# Redesigning a minibinder for a PadR family regulator

The target is a PadR family transcriptional regulator from the Terrabacteria group: MQNEQIALTEAIYYTLLSLYEPLHGYGIMQKVEKMSEGRVILAAGTLYGALNNLLKKGWIEALPKSVNNRKKEYLITTQGKEIVEMELLRLQELIDNGMKIVESGGEK

The starting binder has 72 residues: SDLEEKVEKAAEELDEEDFQDYAFDITIEIIEEILDEDDDDEDDDEEEIQRYFDEMYRYMIREYRRIKRLLQ

A model of the two together, with the target as the first chain:
């Protein structure tokens, strides 16, 4: 039985997208700013809270530190990827429905 | 203090990008130690923790930039 998905905040959405590859904390902040062309800038505490939330939900995982990589890195899980894909479908529906109204209003 | 010494040492060795990542990690460690030493309020105020994280992180970045100007 599928539950209705709640829309993702932009912070969560971009954080998940940034973690399709392993990244550390500052790297996530940088990538989110870059993907949003400066519109979304995550405060460090906000990112910390988002990472904890995503870990609890099982949407990301923390990677073990190794001798060659001492930075704490995170990576999206299979479940997290499924959540992103569901959000993309939701957004596409919004675009489709919005364009129908906007295009109809401009056809005079 | 121990934090000031860590920040100073790291600032001498790291560029800003690497220091920002280090500061994020060390802030996590410090906050998790504090939460572990308290009476473990599992229903703690997440917003207050996020604000404390931000304040500590900004403090370290501010100190990094100050130290780097002194080392020029």
């Amino acid at each position: 039985m599928q539950n209705e998905q709640i829309a993702l905040t932009e912070a969560i959405y971009y954080t998940l997208l940034s973690l399709y590859e392993p990244l550390h904390g500052y790297g996530i902040m940088q990538k989110v700013e870059k993907m949003s062309e400066g519109r979304v800038i995550l405060a460090a505490g906000t990112l910390y809270g988002a990472l904890n939330n995503l870990l609890k939900k099982g949407w990301i995982e923390a990677l073990p530190k190794s001798v060659n990589n001492r930075k704490k890195e995170y990576l999206i899980t299979t479940q997290g990827k499924e959540i992103v894909e569901m959000e993309l479908l939701r957004l596409q529906e919004l675009i489709d429905n919005g364009m129908k109204i906007v295009e109809s209003g401009g056809e005079k | 203090s121990d934090l000031e010494e860590k920040v100073e040492k790291a600032a001498e060795e790291l560029d800003e990008e690497d220091f920002q990542d280090y500061a994020f990690d060390i802030t996590i460690e410090i906050i998790e130690e504090i939460l572990d030493e308290d009476d473990d309020d599992e229903d703690d105020d997440e917003e207050e923790i996020q604000r404390y994280f931000d304040e500590m992180y900004r403090y370290m970045i501010r100190e990094y930039r100050r130290i780097k100007r002194l080392l020029q």

The target site includes His24 through Tyr26, Met29 and Gln30, a helical stretch around Ala44 to Leu51, and a basic loop carrying Arg70, Lys71 and Lys72. The binder faces it with its second and third helices. All structures and binding effects described here are computed, not measured. Each design is made from the best one so far, the current lead, and compared with it.

## D54Y

Binder Asp54, in the third helix, hydrogen-bonds to the backbone of target Ala44 and Gly45. Does D54Y improve binding, or is it a liability?

It is predicted to be a major liability. No reliable binding arrangement emerges, probably because a bulky tyrosine cannot reproduce the short carboxylate's backbone bonds.

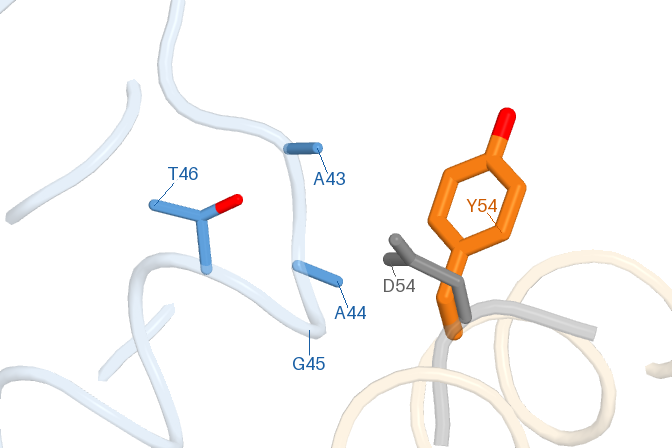
D54Y near target Ala44 and Gly45, with the old side chain gray, the new one orange and target residues blue. Here and below, any dashes link polar atoms that lie close in one sampled model; the discussion ignores those that don't recur across predictions.

## D21Y/D54I

Binder Asp21, in the second helix, bonds to target His24 and the Gly25 and Tyr26 backbone, and pairs with Lys71. Binder Asp54 holds the target's Ala44 and Gly45 backbone. Does D21Y/D54I bind better?

No, predicted binding is far worse, with no dependable placement on the target. Removing polar anchors from both helices is a plausible cause.

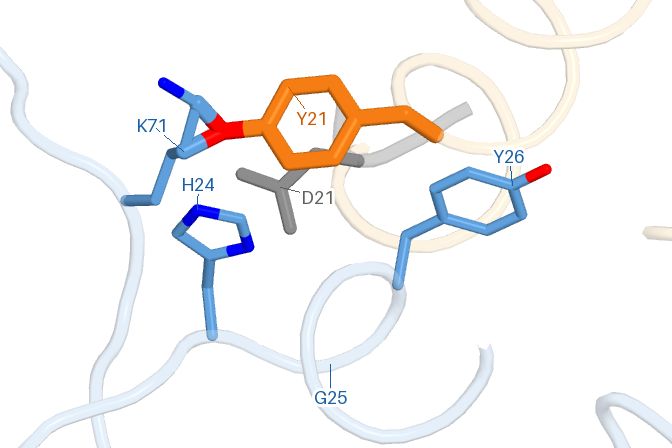
D21Y beside target His24, Gly25, Tyr26 and Lys71.

## D25T/Y57M

Binder Asp25 grazes target Lys71 and Lys72, while binder Tyr57 rests on target Ala44. Is D25T/Y57M a stronger binder or a weaker one?

A weaker one, by prediction. Thr25 meets both lysines and bonds to the Lys72 backbone, and Met57 still touches Ala44. Losing an aromatic ring, or a negative charge near the basic loop, may outweigh the added contacts.

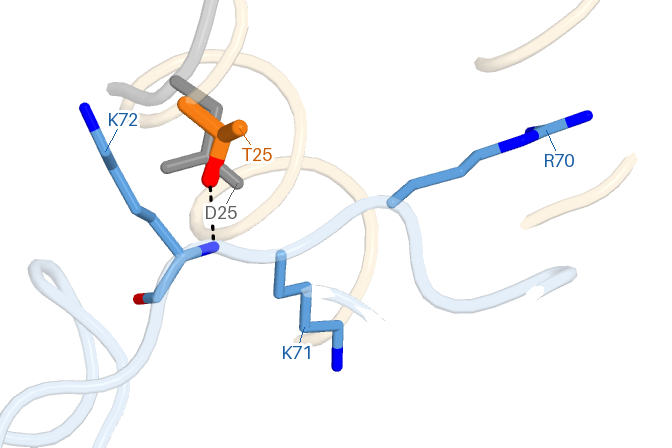
D25T beside target Arg70, Lys71 and Lys72.

## I31V

Binder Ile31, in the second helix, only brushes target Tyr48. What is the verdict on I31V?

It is predicted to be beneficial and becomes the current lead. Val31 sits against Tyr48, suggesting that the shorter hydrophobic side chain fits the ring more comfortably.

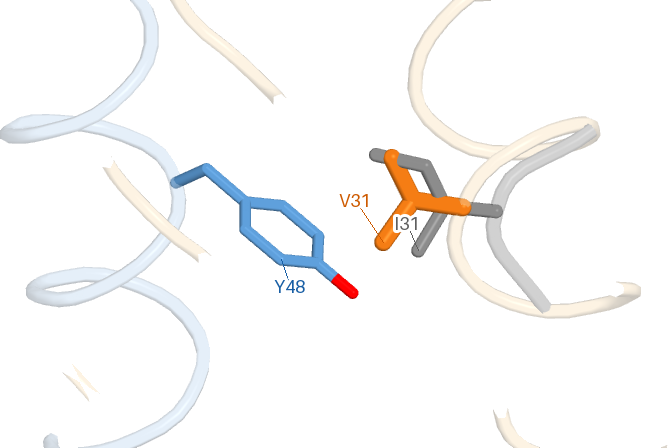
I31V beside target Tyr48.

## Q20W/D21Y/D25S

Binder Gln20 hydrogen-bonds to target Tyr26, Asp21 bonds to target His24 and Lys71, and Asp25 skims the basic loop. If the current lead acquires Q20W/D21Y/D25S, which way does binding move?

Downward, the prediction says. Trp20 and Tyr21 keep their neighbors but lose the hydrogen bonds and salt bridge. Ser25 bonds to the target's Arg70 backbone and binder Ile49 reaches target Tyr48, apparently too little compensation.

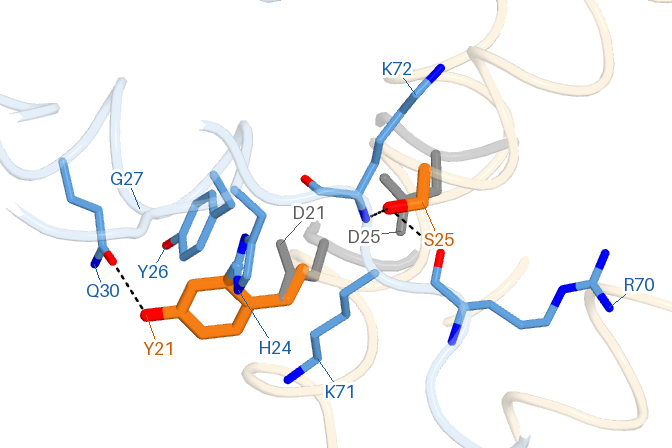
D21Y/D25S near target His24, Tyr26, Arg70 and Lys71.

## Y57G

Binder Tyr57 lies against target Ala44. Would Y57G tighten or loosen the grip?

It greatly loosens the modelled grip, leaving no trustworthy complex. Glycine offers Ala44 no side chain and may also destabilize the third helix.

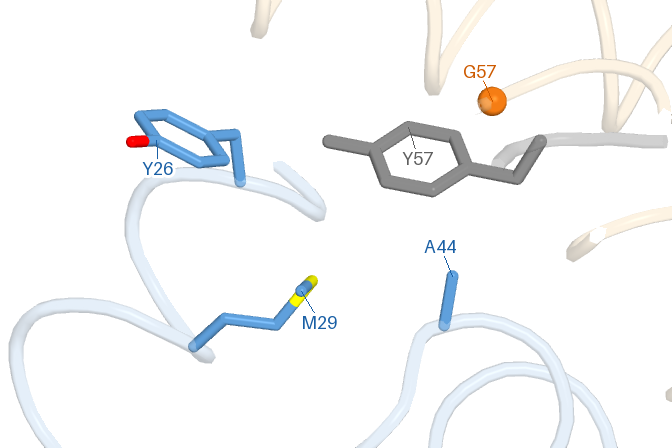
Y57G near target Tyr26, Met29 and Ala44.

## Q20K/E32D

Binder Gln20 hydrogen-bonds to target Tyr26, while binder Glu32 hardly reaches target Tyr48. Is Q20K/E32D an improvement or a liability?

It improves predicted binding, and both replacements are kept. Lys20 leans on Tyr26, whose hydrogen bond now comes from binder Glu17. Asp32 bonds to Tyr48 and forms a salt bridge with target Lys72. The shorter acid seems better placed, though either replacement could contribute.

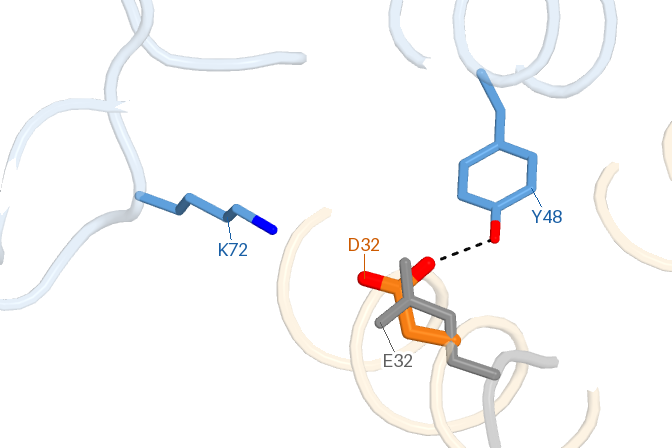
E32D beside target Tyr48 and Lys72.

## E46N/F53L/D54N

In the binder's third helix, Glu46 grazes target Gly49, Phe53 covers target Ala44, Gly45 and Tyr48, and Asp54 bonds to the adjacent target backbone. Does E46N/F53L/D54N bind better?

No, it is predicted to bind far worse. Asn46 brushes target Asn52 and Asn54 keeps the backbone bonds, but Leu53 loses Ala44 and binder Asp32 loses its bond to Tyr48. Reduced packing or the missing charge at 54 could be responsible.

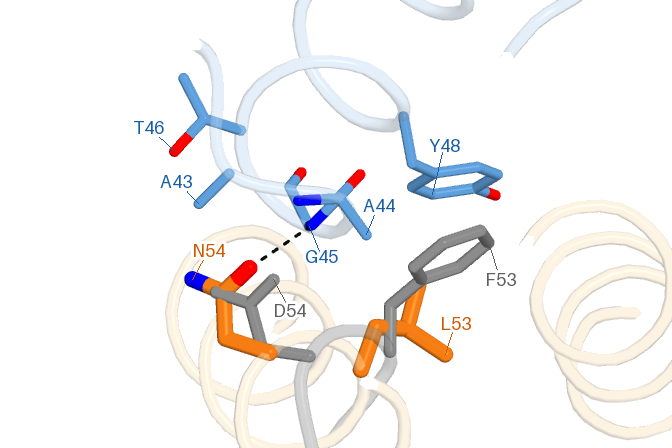
F53L/D54N near target Ala44, Gly45 and Tyr48.

## I28A/E55R/Y57W

On the binder, Ile28 contacts target Tyr48, Tyr57 contacts target Ala44, and Glu55 has no lasting target partner. Is I28A/E55R/Y57W stronger or weaker than the current lead?

Stronger, as computed, and all three replacements carry forward. Trp57 spans target Tyr26, Met29 and Ala44, Ala28 still meets Tyr48, and Arg55 stays uninvolved. Binder Phe24 picks up target Tyr48 and Leu51. The broader ring and smaller residue 28 may together allow closer seating.

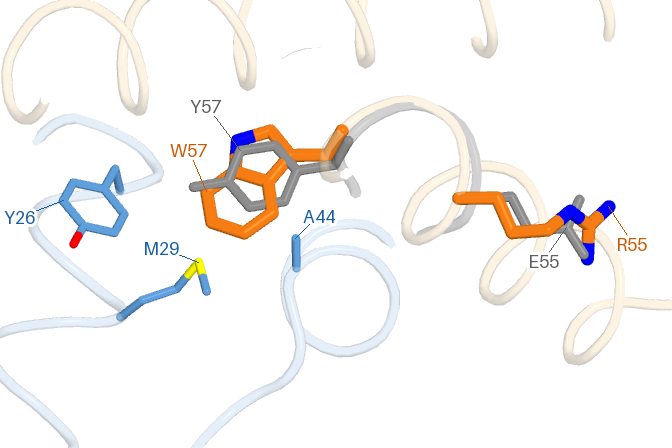
E55R/Y57W with target Tyr26, Met29 and Ala44.

## D21N/F24Q

Binder Asp21 bonds to target His24 and the Tyr26 backbone. Binder Phe24 nestles among target Gly25, Met29, Ala44, Leu47, Tyr48 and Leu51. What is the verdict on D21N/F24Q?

Severely detrimental, by prediction. The binder shifts, Gln24 contacts only Tyr26, and Asn21 scarcely reaches it. Binder Glu17 and Lys20 lose their hydrogen bonds, although Asp25 gains a salt bridge to target Lys71. Polar glutamine probably suits this largely hydrophobic pocket poorly.

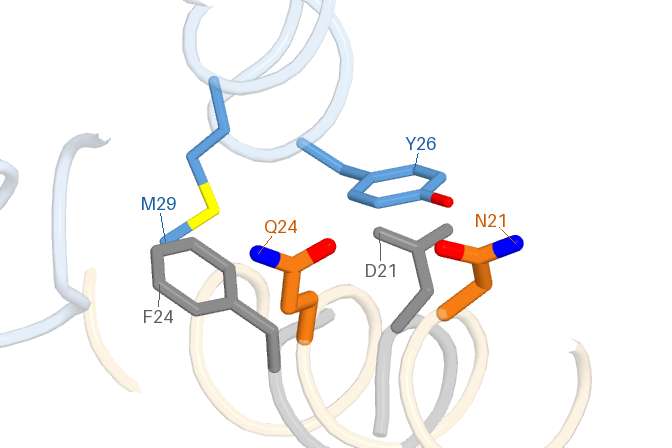
D21N/F24Q near target Tyr26 and Met29, with the old binder overlaid on the new pose.

## E17K/D21E/F53L

Binder Glu17 bonds to target Tyr26 and Gln30, Asp21 bonds to target His24, and Phe53 covers target Ala44, Gly45 and Tyr48. Where would E17K/D21E/F53L send binding?

Sharply downward, in the prediction. No convincing complex remains to explain why, but charge reversal, a longer acid and a lost ring are all candidates.

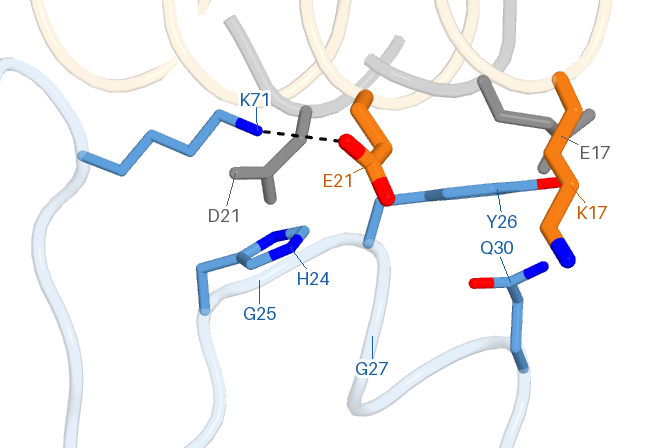
E17K/D21E near target His24, Tyr26, Gln30 and Lys71.

## D25Q/Q50S/F53Y

Binder Asp25 bonds to the target's Lys72 backbone, Gln50 rests on target Gly45 and Gly49, and Phe53 on target Ala44, Gly45 and Tyr48. Would D25Q/Q50S/F53Y tighten or loosen the grip?

It is expected to loosen it. Tyr53 keeps the ring's contacts, Ser50 bonds to the backbone of target Gly45 and Thr46, and binder Ile49 meets Tyr48. Gln25, however, only skims the loop. That lost bond, or the cost of burying new hydroxyls, may explain the decline.

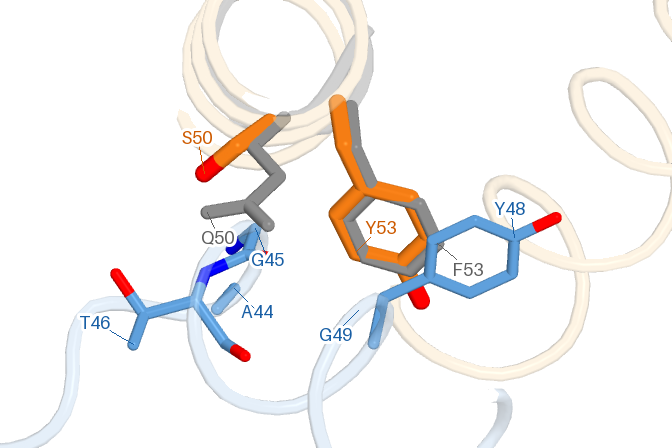
Q50S/F53Y near target Ala44, Gly45, Thr46 and Tyr48.

## E29I/F53L

Binder Glu29 lightly touches target Lys65, while binder Phe53 lies across target Ala44, Gly45 and Tyr48. Does E29I/F53L help, or is it a liability?

It is a large predicted liability. Ile29 finds no stable partner, and Leu53 again loses Ala44. Leucine probably covers this surface less well than a flat ring, although F53L is never tested alone.

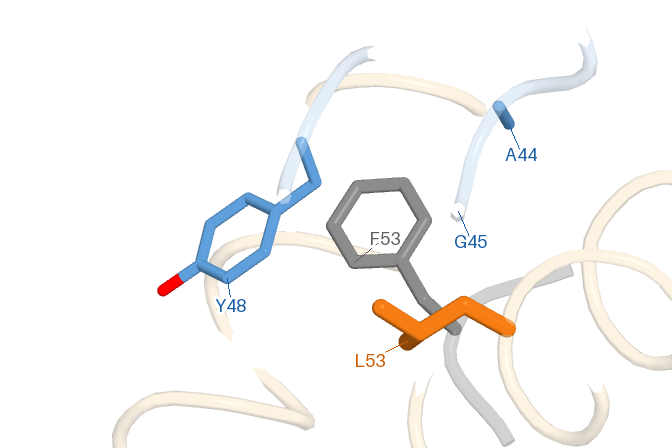
F53L beside target Ala44, Gly45 and Tyr48.

## D21N/Q50A

Binder Asp21 bonds to target His24 and the Tyr26 backbone and touches Lys71. Binder Gln50 lies over target Gly45 and Gly49. Does D21N/Q50A bind better?

Yes, predicted binding goes up, making this the current lead. Asn21 keeps the His24 bond, though it and binder Lys20 no longer bond to Tyr26. Ala50 sits on Gly45 and binder Ile49 gains target Tyr48, perhaps because alanine permits a closer approach. This also points to F24Q as the likelier problem in D21N/F24Q.

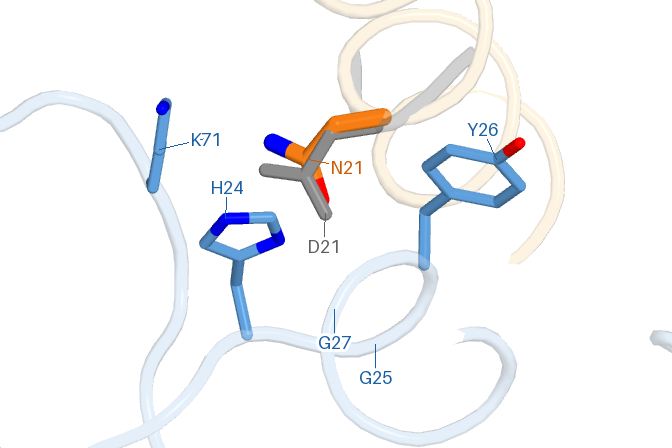
D21N beside target His24, Tyr26 and Lys71.

## N21Y/D32F

Binder Asn21 hydrogen-bonds to target His24, and binder Asp32 to target Tyr48. Is N21Y/D32F a stronger binder or a weaker one?

A much weaker one, as modelled. Both original links disappear, although Tyr21 bonds to target Gln30 and binder Asp25 to His24. Phe32 hardly meets Tyr48, and binder Phe24 trades target Tyr48 and Leu51 for His24 and Tyr26. The added bulk may disturb its seating.

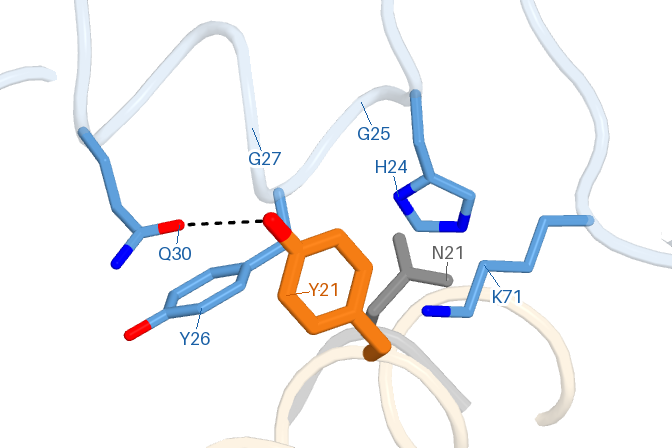
N21Y near target His24, Tyr26, Gln30 and Lys71.

## E17Y/K20M/D32S

Binder Glu17 bonds to target Gln30, Lys20 leans on target Tyr26, and Asp32 bonds to target Tyr48. With E17Y/K20M/D32S, which way would binding move?

Downward, according to the prediction. Tyr17 lies along target Tyr26, Gly27 and Gln30, and Met20 retains Tyr26, but Ser32 merely grazes Tyr48. The extra packing apparently cannot replace the lost hydrogen bonds.

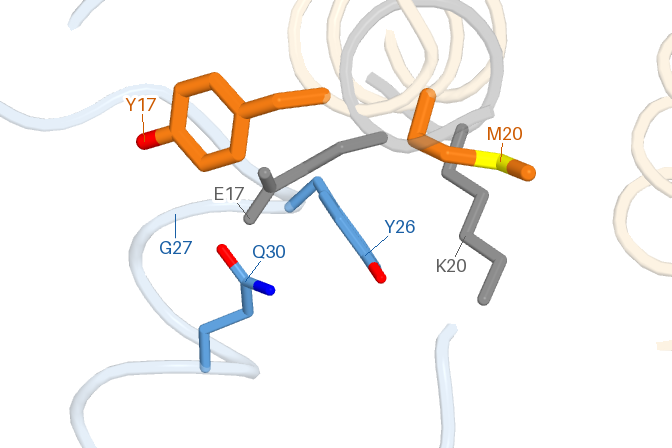
E17Y/K20M beside target Tyr26, Gly27 and Gln30.

## F24Y/A50I

Binder Phe24 fills the pocket reaching target Tyr48 and Leu51, and binder Ala50 touches target Gly45. Would F24Y/A50I tighten or loosen the grip?

It loosens the predicted grip. Tyr24 bonds to the Tyr48 backbone but gives up packing against Tyr48 and Leu51, while Ile50 adds target Thr46. The hydroxyl may suit the pocket poorly, or isoleucine may crowd the target helix.

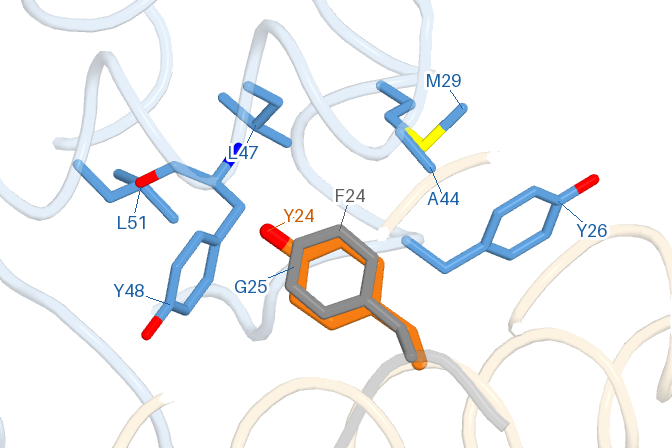
F24Y among target Met29, Ala44, Leu47, Tyr48 and Leu51.

## What does this target want from a binder?

The best design is the one produced by D21N/Q50A, and it is predicted to bind far better than the start. Altogether it carries Q20K/D21N/I28A/I31V/E32D/Q50A/E55R/Y57W: SDLEEKVEKAAEELDEEDFKNYAFDITAEIVDEILDEDDDDEDDDEEEIARYFDRMWRYMIREYRRIKRLLQ

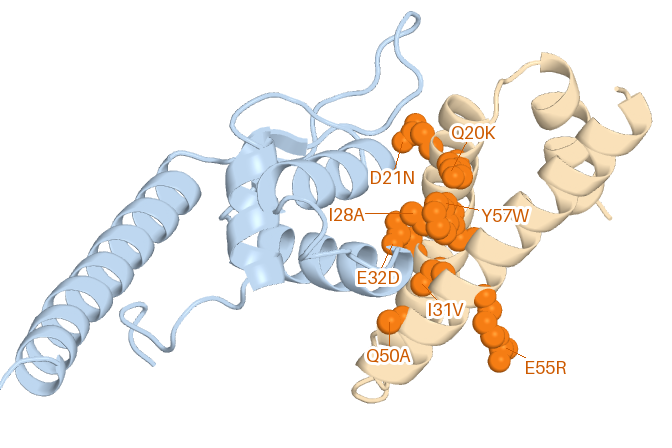
The final complex, with the target pale blue, the binder pale orange and changed side chains as orange spheres.

The predictions favor an aromatic core on the binder: Phe24 in the hydrophobic pocket, Phe53 across target Ala44, Gly45 and Tyr48, and Trp57 reaching target Tyr26 and Met29. Around it they favor compact side chains, with Ala28 and Val31 against target Tyr48 and Ala50 against target Gly45.

They also favor short polar anchors: Asn or Asp at binder position 21 for target His24, Asp25 for the target's Lys72 backbone, Asp32 for target Tyr48, and Asp54 for the target's Ala44 and Gly45 backbone. Binder Glu17 adds a bond to target Gln30.

The clearest things to avoid, each tested alone, are tyrosine at binder position 54 and glycine at 57. Designs with Tyr21, Gln24, Tyr24, Leu53, Phe32 or Ser32 in the binder also have weaker predicted binding, though accompanying replacements may share the blame.